The target was a GCN5-related N-acetyltransferase from Isoptericola. The site spanned several of its strands, the neighbouring helices and loops, and the C-terminal tail.

Target sequence: MTGFPDYDVVRDDANGRYEARVRGRGPDAGRVIGMLRFREADGVVVMPSTVTDPAFRGHGVAASLTRAALDDARAAGLRVRPDCWYVDEWIDAHPEYADLRASAGGA

Starting antibody Fv: VH: EVQLVESGGGLVQPGGSLRLSCAASGFTLSTYAMHWVRQAPGKGLEWVASIRPGGGYTYYADSVKGRFTISADTSKNTAYLQMNSLRAEDTAVYYCARDIDYTTGAFLFEYWGQGTLVTVSS VL: DIQMTQSPSSLSASVGDRVTITCRASQSIGDDLAWYQQKPGKAPKLLIYSELFKLSGVPSRFSGSRSGTDFTLTISSLQPEDFATYYCQQTYLTGDRTTTFGQGTKVEIK

In silico complex, binder last:
Amino acid sequence: MTGFPDYDVVRDDANGRYEARVRGRGPDAGRVIGMLRFREADGVVVMPSTVTDPAFRGHGVAASLTRAALDDARAAGLRVRPDCWYVDEWIDAHPEYADLRASAGGA
Amino acid sequence: EVQLVESGGGLVQPGGSLRLSCAASGFTLSTYAMHWVRQAPGKGLEWVASIRPGGGYTYYADSVKGRFTISADTSKNTAYLQMNSLRAEDTAVYYCARDIDYTTGAFLFEYWGQGTLVTVSS
Amino acid sequence: DIQMTQSPSSLSASVGDRVTITCRASQSIGDDLAWYQQKPGKAPKLLIYSELFKLSGVPSRFSGSRSGTDFTLTISSLQPEDFATYYCQQTYLTGDRTTTFGQGTKVEIK
């Protein structure tokens, strides 16, 4: 069987999400295989959820989405509220992103 | 294969207490967010409570906040719903459900148990 | 709380009909909407989430779409196994991380 497909992470401002989109011309070309949702207000980006297509789990798609979203937030001078548990734990595991946290929200 | 089996339902008087269990098999329960969803007879679905993977955070619908407690016991691979101060409007089939993604807690319910009936009646 | 209003409450249709079910959110929720199917005496089954992802085994005749805060589940050619009650669910997780379902739409044989 073919290996895991190459994909790009693209930002969709109209729908408030990052998408992992399969590249190339194969049968899955253009397919969205993962999403990271976001909302922006008052200098804060809230990231409530990250989902991966069940058929494409376990190949680092959530990590790619998270890194892209956090890098963009930094470049835009925004703080992040990582309501998504994956993003929250990812920031904990990658201290170079710790300064992005908005004020600690209540649990 | 993933299985969830609820138990502990029954008849209870208003003001009483009941503890529901959700025994999980085919996966390690602590790696997924777990949820309780209820359905009153002839009515729609109502989300009740959720617990984060690893058990650190819990979330509740306003209708049950302060009365219900979700928990998990990793050694028994089982989630629980402790229900206190029960009211007639808590009468429902209670389902436990596993979140679709083991890390994200998307509140998307991929696997469900068969449900256990709780009847709150004088 | 974000309220989800489904319409119609019930509908009658024949095998082969195109069926649409609408769910309206009380506020903007982006694409954070899922659809479930429930047959009598069974637990619900997740069909589609975020408009785009279908779970394994969900037929191609099921699709979701959005216009603003109105979401539509479409069954392009109704089959006998599709007679069920359908629920939408918002997954627009705020700081309180709450989720709500619509009240359901029962699809019956005409």
């Amino acid at each position: 069987m073919t290996g895991f497909p190459d994909y790009d992470v693209v930002r969709d401002d109209a729908n408030g999400r990052y998408e992992a989109r399969v590249r190339g011309r194969g049968p899955d070309a253009g397919r969205v295989i993962g999403m990271l949702r976001f909302r922006e207000a008052d200098g804060v980006v809230v990231m409530p959820s990250t989902v991966t297509d069940p058929a494409f789990r376990g190949h680092g798609v959530a990590a790619s989405l998270t890194r892209a979203a956090l890098d963009d937030a930094r470049a835009a001078g925004l703080r992040v509220r990582p309501d998504c548990w994956y993003v929250d734990e990812w920031i904990d595991a990658h201290p170079e992103y710790a300064d992005l946290r908005a004020s600690a929200g209540g649990a | 294969e993933v299985q969830l089996v609820e138990s502990g339902g029954g008849l209870v008087q208003p003001g009483g207490s009941l503890r529901l269990s959700c025994a999980a098999s085919g996966f390690t329960l602590s790696t997924y967010a777990m949820h309780w969803v209820r359905q009153a007879p002839g009515k729609g679905l109502e989300w009740v409570a959720s617990i984060r993977p690893g058990g650190g955070y819990t979330y509740y619908a306003d209708s049950v906040k302060g009365r219900f407690t979700i928990s998990a016991d990793t050694s028994k691979n089982t989630a629980y719903l402790q229900m206190n101060s029960l009211r007639a409007e808590d009468t429902a089939v209670y389902y436990c459900a596993r979140d679709i993604d083991y890390t994200t807690g998307a509140f998307l319910f991929e696997y469900w148990g068969q449900g256990t009936l709780v009847t709150v009646s004088s | 709380d974000i309220q989800m209003t489904q319409s119609p409450s019930s509908l009658s249709a024949s095998v082969g009909d195109r069926v649409t079910i609408t769910c309206r959110a009380s506020q903007s929720i982006g694409d954070d909407l899922a659809w479930y199917q429930q047959k009598p005496g069974k637990a619900p089954k997740l069909l589609i989430y975020s408009e785009l992802f279908k779970l394994s085994g969900v037929p191609s005749r099921f699709s979701g779409s959005r216009s603003g805060t109105d979401f539509t589940l479409t069954i392009s050619s109704l089959q006998p196994e599709d007679f069920a009650t359908y629920y939408c669910q918002q997954t627009y997780l705020t700081g309180d991380r709450t989720t709500t379902f619509g009240q359901g739409t029962k699809v019956e044989i005409k």

All structures and binding outcomes described here came from prediction, and none was measured. Binder residues carry H: or L: for the heavy or light chain and are numbered sequentially along each, while target residues have no prefix. Each step applied its swaps to the template, the best design up to that point.

The first variant, H:D101Q with H:T104F, was predicted to bind worse and was dropped. H:Thr104 had rested against Thr50 and hydrogen-bonded to its backbone, while H:Asp101 had only grazed Thr50, Thr52 and Arg57. The variant could not be placed reliably, so its contacts were unknown. Phenylalanine is bulky and lacks a hydroxyl, which may have suited this strand poorly.

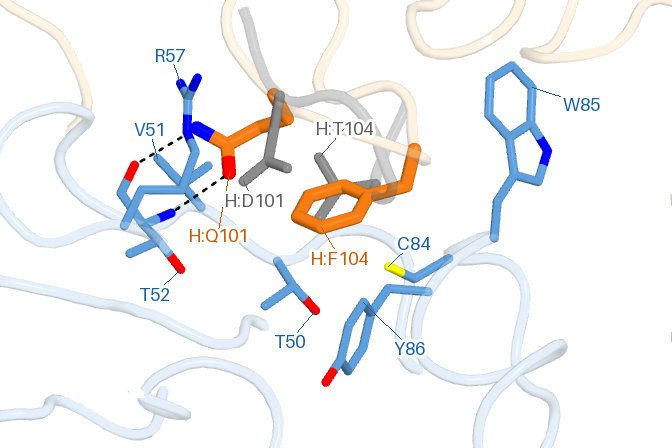
H:T104F and H:D101Q near Thr50, Thr52, Arg57 and Trp85, with old side chains gray, new ones orange and target residues blue. Dashes in these pictures mark polar contacts in a single prediction; the text follows the consensus of the predictions, so the two can differ.

The next step tried H:P53R, H:R98Y, H:T103V and L:S50R, and modelled binding fell. In the template, H:Pro53 lay against Trp85, H:Thr103 against Tyr86, and L:Ser50 hydrogen-bonded to Arg37. No dependable structure emerged. Removing H:Arg98 might have eased repulsion from Arg57, but a new arginine beside Arg37 risked the same problem.

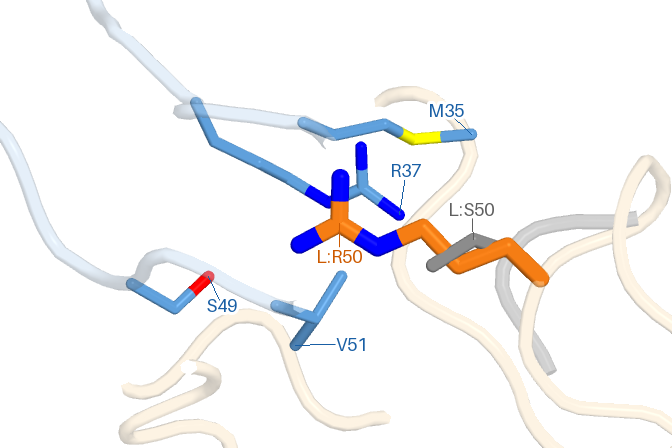
L:S50R near Met35 and Arg37, with the variant laid onto the template's pose.

Together, H:R52A, L:F53I and L:G95W hurt predicted binding badly. H:Arg52 had formed salt bridges with Asp88 and Glu89, and L:Phe53 had covered a largely nonpolar patch including Val32, Ile33, Met35 and Val51. L:Gly95 had scarcely reached Arg81. The new arrangement was uncertain, but losing both the charge and the broad aromatic face was a plausible cause.

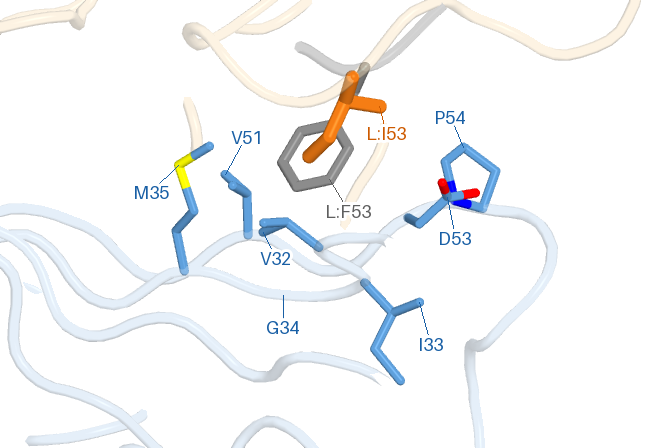
L:F53I near Val32, Ile33, Met35 and Val51, with the variant laid onto the template's pose.

Carrying H:T104S and L:T94S, the binder formed a stronger predicted interaction and became the template. H:Ser104 kept the hydrogen bond to the Thr50 backbone while giving up threonine's packing there. L:Ser94 still brushed Arg39 but no longer Asp83. Each swap removed a methyl group and preserved a hydroxyl, and the contacts did not explain the gain.

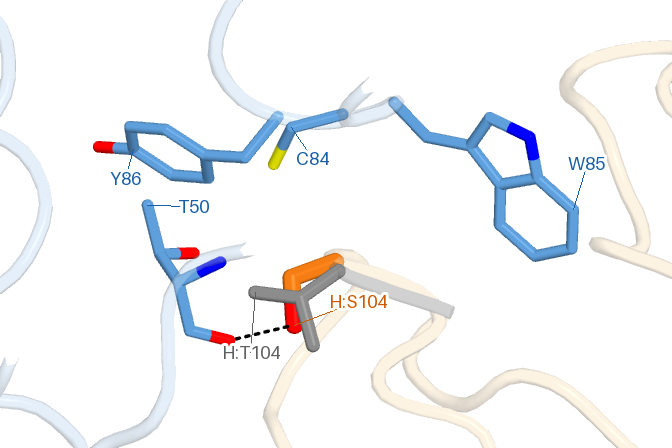
H:T104S beside Thr50, Cys84, Trp85 and Tyr86.

With L:S50N and L:Y92K, computed binding went down. L:Asn50 leaned on Val51, whereas serine had hydrogen-bonded to Arg37. L:Tyr92 had both packed against Arg39 and hydrogen-bonded to it, but lysine merely skimmed Pro48. Both arginines thus lost a partner, and a positive side chain was probably a poor neighbour for them.

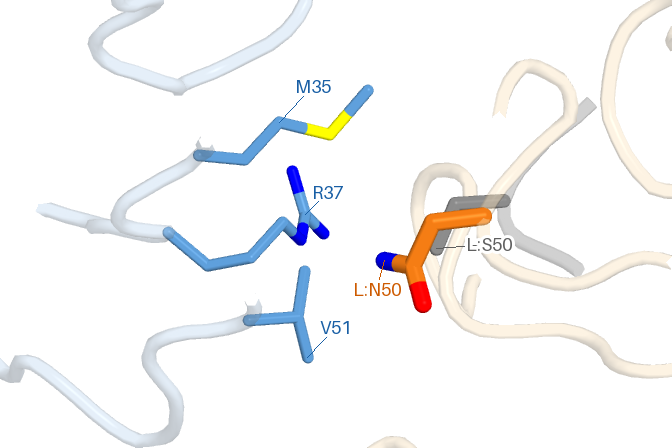
L:S50N among Met35, Arg37 and Val51.

The H:Y59L and L:D31Y variant showed neither gain nor loss in predicted binding, so the template stood. H:Leu59 still met Trp85, without tyrosine's hydrogen bond. L:Tyr31 traded aspartate's salt bridge with Arg17 for packing against Asn15 and Arg17. That packing, and a new backbone bond from H:Ser104 to Trp85, may have offset the losses.

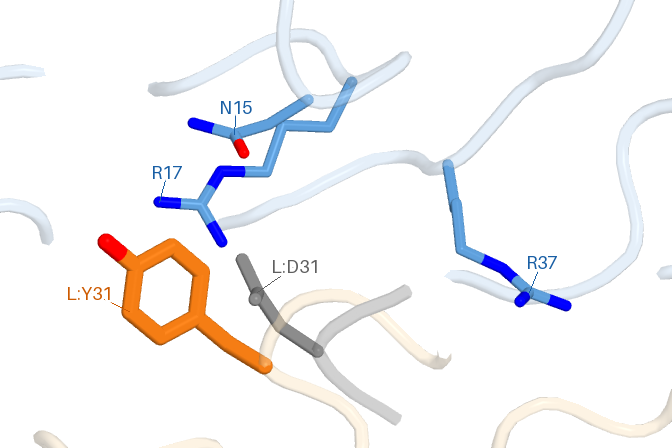
L:D31Y beside Asn15, Arg17 and Arg37.

When H:A33I, H:G54K, H:G105S and H:F107Y were tried, modelled binding rose, and all were carried forward. H:Ile33 kept contact with Trp85 and reached Ala107, while H:Lys54 made a new salt bridge with Glu89. Where glycine had hardly met the target, H:Ser105 nestled against Cys84 and hydrogen-bonded to the Trp85 backbone. H:Tyr107 and H:Tyr59 came away from Trp85. The added contacts apparently outweighed this, though no single swap could be credited.

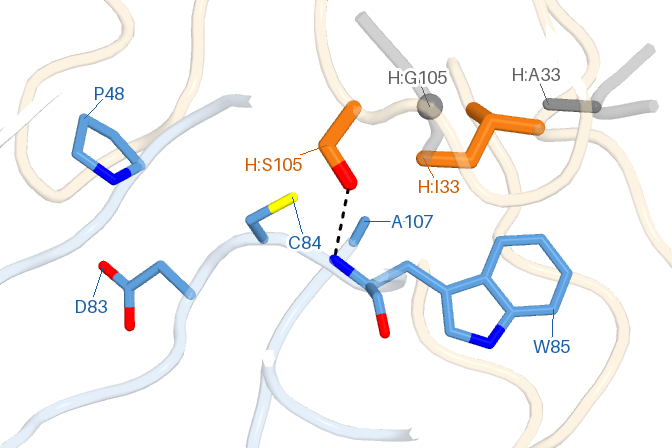
H:G105S and H:A33I near Cys84, Trp85 and Ala107.

The combination of H:Y57N, H:Y102F and L:R97S greatly harmed predicted binding. H:Tyr57 had lain along Gly105 and Gly106 in the target's tail, and L:Arg97 had hydrogen-bonded to the backbones of Pro48 and Ala107 while resting on Asp83. Their shorter replacements made no lasting contact, suggesting that reach mattered. H:Phe102, like the tyrosine before it, only grazed Tyr86.

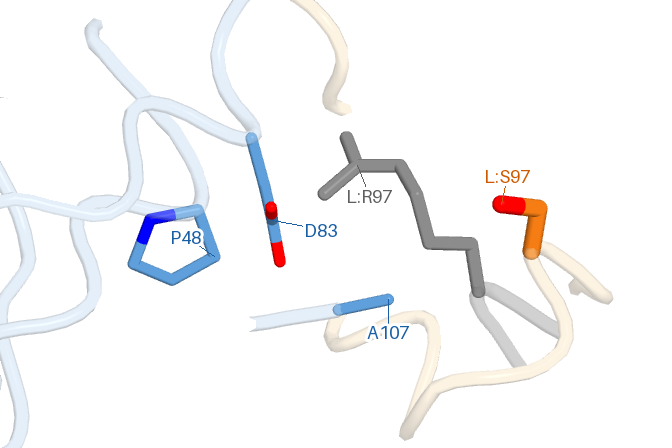
L:R97S near Pro48, Asp83 and Ala107.

Bearing H:S105G, L:L52K, L:L93V and L:T99V, the binder had a far weaker computed interaction than the template. H:Gly105 lost serine's hold on Cys84 and Trp85, and L:Val93 lost a backbone bond to Arg39. L:Lys52, replacing a marginal leucine, paired with Glu19 but sat near the positive Arg17. L:Val99 stayed out of contact. The binder shifted and H:Arg52 parted from Asp88, so the damage probably extended beyond the swapped sites.

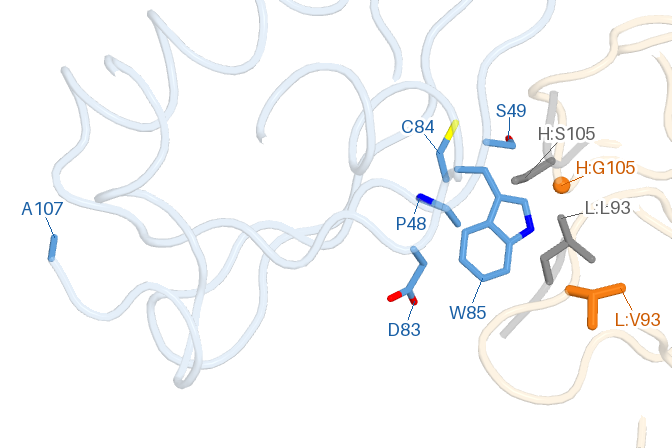
H:S105G and L:L93V, with Pro48, Ser49, Cys84 and Trp85.

For H:L108N with L:R97G, predicted binding went down sharply. H:Asn108 remained at the fringe of Val51, as leucine had been, whereas L:Gly97 gave up the arginine's contacts with Pro48, Asp83 and Ala107. This again pointed to the long hydrogen-bond donor L:Arg97, although it was never replaced alone.

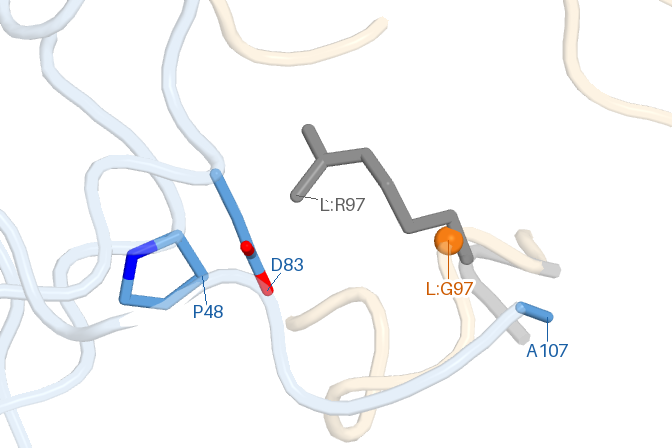
L:R97G near Pro48, Asp83 and Ala107.

The H:Y59L and L:D32Q variant was expected to bind far worse and was discarded. H:Leu59 lost tyrosine's contact with Ala107. L:Gln32 still lay against Arg37 but, being neutral, formed no salt bridge. Since H:Y59L had appeared in a neutral step on an earlier template, the lost charge was the likelier cause, though the bridge from H:Arg52 to Asp88 also disappeared.

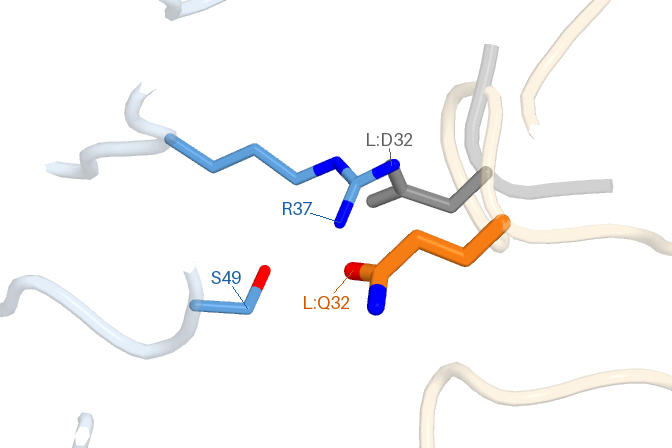
L:D32Q beside Arg37 and Ser49.

Another step tried just H:S105G and L:L93V, and modelled binding dropped. This time L:Val93 kept the backbone bond to Arg39 and added contact with Pro48, while glycine again forfeited Cys84 and Trp85 and the binder moved. That implicated the missing serine. The decline was smaller than when L:L52K and L:T99V were included, suggesting that this pair had added harm.

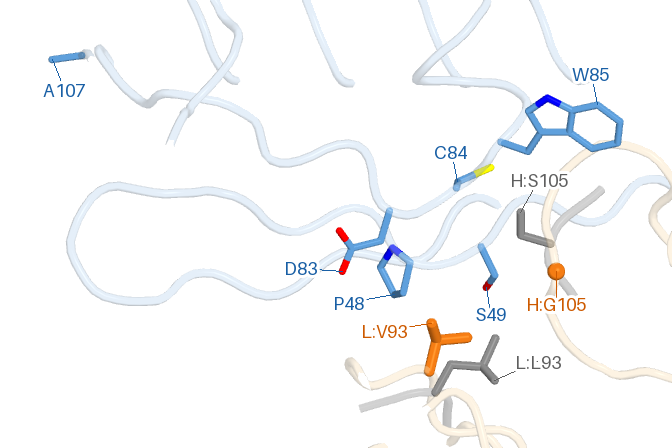
H:S105G and L:L93V, with Pro48, Asp83, Cys84 and Trp85.

The L:D31I and L:L52N swaps helped predicted binding and entered the template. L:Ile31 exchanged the salt bridge to Arg17 for packing against Arg17 and Met35, while L:Asn52 withdrew from leucine's faint contact with Val32 and Met35. Nearby, L:Phe53 reached Pro54 and L:Tyr92 moved from Arg39 to Arg37. Methionine and the aliphatic stem of arginine offer nonpolar surface, which plausibly rewarded isoleucine.

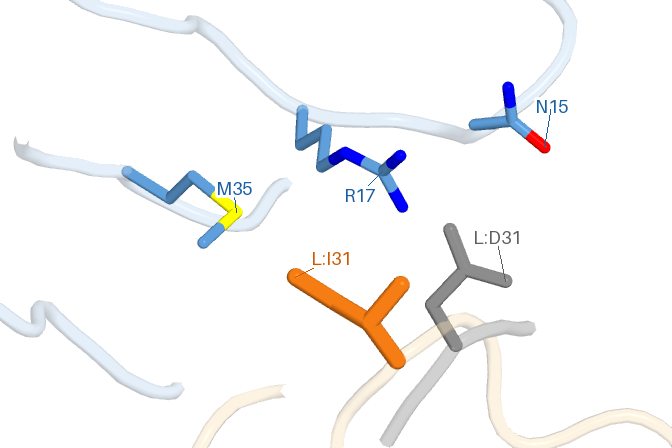
L:D31I beside Asn15, Arg17 and Met35.

With H:R52V, L:I31N and L:Y49F, the computed interaction was much weaker than the template's. H:Val52 still touched Trp85 but could not pair with Asp88 or Glu89. L:Asn31 left Arg17 and Met35 for Asn15, and L:Phe49 kept Val51 but lost tyrosine's hydrogen bond to the Thr52 backbone. The binder also shifted, and any of these losses could have contributed.

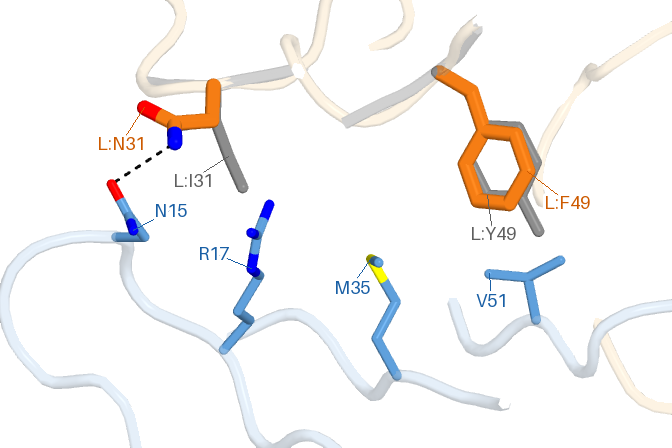
L:Y49F and L:I31N near Asn15, Arg17, Met35 and Val51, with the old binder laid onto the new pose.

The H:D99N, H:I100T and L:G95P variant was predicted to bind better and was kept. H:Thr100 hydrogen-bonded to Arg57, which isoleucine had simply leaned on. H:Asn99 came just within reach of Trp85, and L:Pro95, like glycine, stayed clear of the target. Elsewhere in CDR-H3, H:Tyr102 gained Tyr86, H:Thr103 gained Ala62, and H:Ser105 bonded to Thr50. The benefit may therefore have come from a better seating of the whole loop.

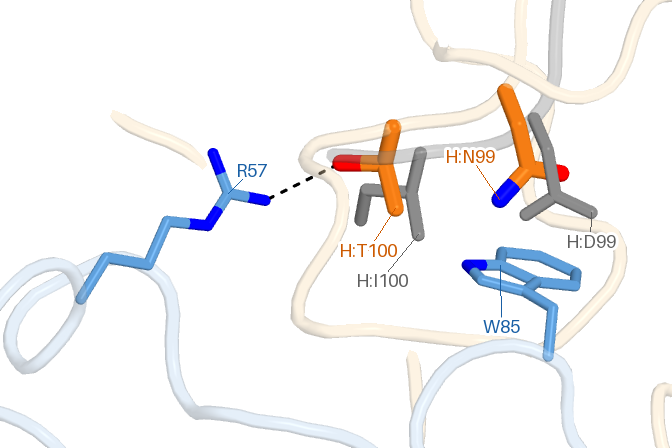
H:I100T and H:D99N near Arg57 and Trp85.

On trying H:R52L with H:Y59L, modelled binding fell. H:Leu52 preserved packing with Trp85 but lost the salt bridges to Asp88 and Glu89, along with contacts to Gly106 and Ala107. H:Leu59 also let go of Ala107. As with valine earlier, nonpolar contact seemed an inadequate substitute for arginine beside this acidic helix.

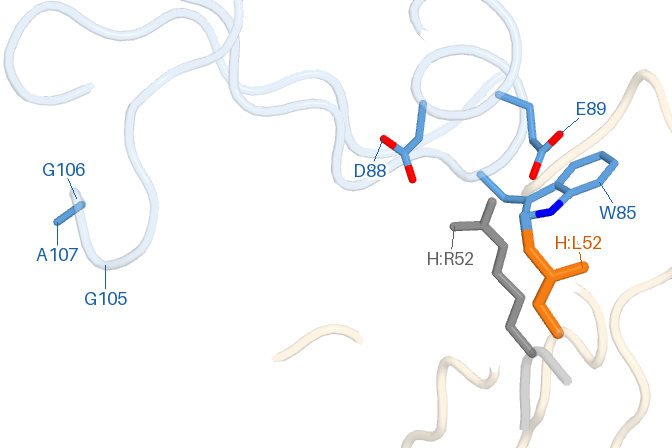
H:R52L near Trp85, Asp88, Glu89 and Ala107.

The set H:T103S, H:S105W, H:Y107W and H:E110D hurt predicted binding severely. H:Trp105 spread across Pro48, Ser49, Asp83 and Cys84 but lost serine's hydrogen bonds to Thr50. H:Ser103 moved from Thr52, Ala62 and Tyr86 to Thr50 and Val51. H:Trp107 lost the bond to the Ala107 backbone, and the shorter H:Asp110 no longer reached Arg57. Added bulk apparently could not repay the loss of well-placed polar groups.

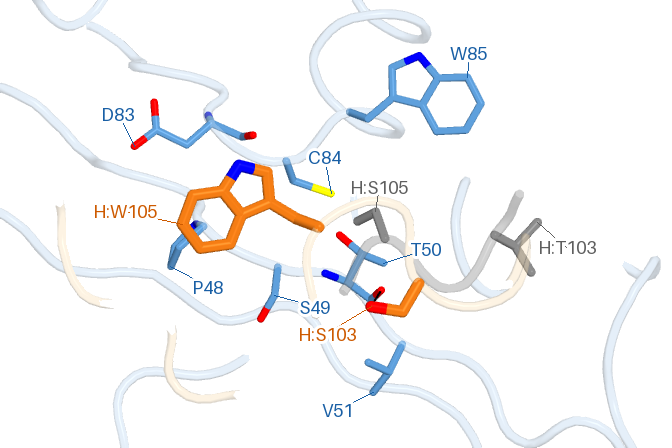
H:S105W and H:T103S near Pro48, Thr50, Val51 and Cys84.

Carrying H:S105G and L:S94T, the binder made a far weaker predicted interaction than the template. Glycine lost the bonds to Thr50 and retained only glancing contacts, while L:Thr94 lost serine's hydrogen bond to Arg37. H:Thr100 and H:Asp101 also shed contacts with Arg57. Every replacement of H:Ser105 had thus accompanied a decline, though always alongside other swaps.

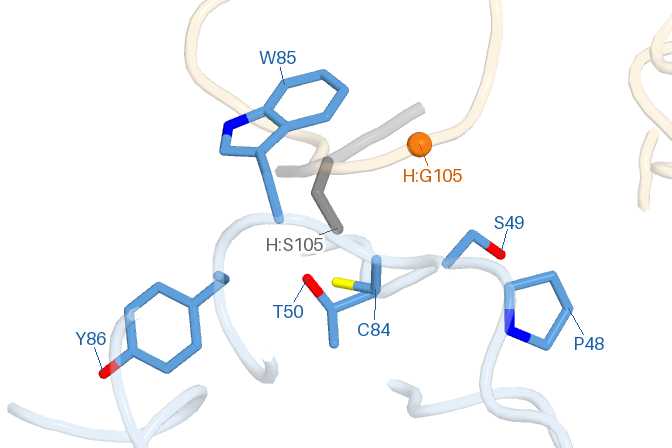
H:S105G near Pro48, Ser49, Thr50 and Trp85.

The best design was the template formed when H:D99N, H:I100T and L:G95P were added, and it was predicted to bind far better than the start, with a confidently modelled interface. It also retained H:A33I, H:G54K, H:T104S, H:G105S, H:F107Y, L:D31I, L:L52N and L:T94S.

Final sequence: VH: EVQLVESGGGLVQPGGSLRLSCAASGFTLSTYIMHWVRQAPGKGLEWVASIRPKGGYTYYADSVKGRFTISADTSKNTAYLQMNSLRAEDTAVYYCARNTDYTSSAYLFEYWGQGTLVTVSS VL: DIQMTQSPSSLSASVGDRVTITCRASQSIGIDLAWYQQKPGKAPKLLIYSENFKLSGVPSRFSGSRSGTDFTLTISSLQPEDFATYYCQQTYLSPDRTTTFGQGTKVEIK

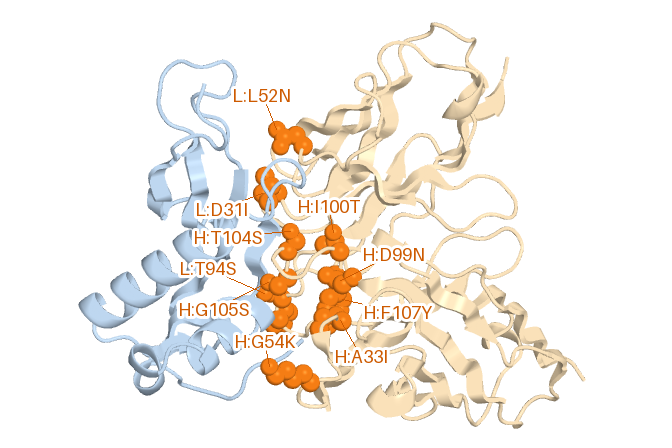
The whole final complex, with the target pale blue, the binder pale orange and side chains that differ from the start as orange spheres.

Against this target, the predictions favoured small hydroxyl-bearing residues in CDR-H3, with H:Thr103, H:Ser104 and H:Ser105 bonding along the strand from Thr50 to Thr52. Around them, they favoured complementary charges of sufficient reach: H:Arg52 for Asp88 and Glu89, L:Asp32 for Arg37, and H:Asp101 and H:Glu110 for Arg57, supported by H:Thr100. Nonpolar side chains suited the patch around Met35, as with L:Phe53 and L:Ile31, and the surface of Trp85, as with H:Ile33. Long hydrogen-bond donors suited exposed backbone, with L:Tyr49 at Thr52 and with L:Arg97, H:Tyr57 and H:Tyr107 at the tail. Because swaps came in groups, these preferences remained inferences. The predictions disfavoured designs that neutralized H:Arg52 or L:Asp32, shortened L:Arg97, replaced H:Ser105 with glycine or tryptophan, or brought positive side chains near the target's arginines.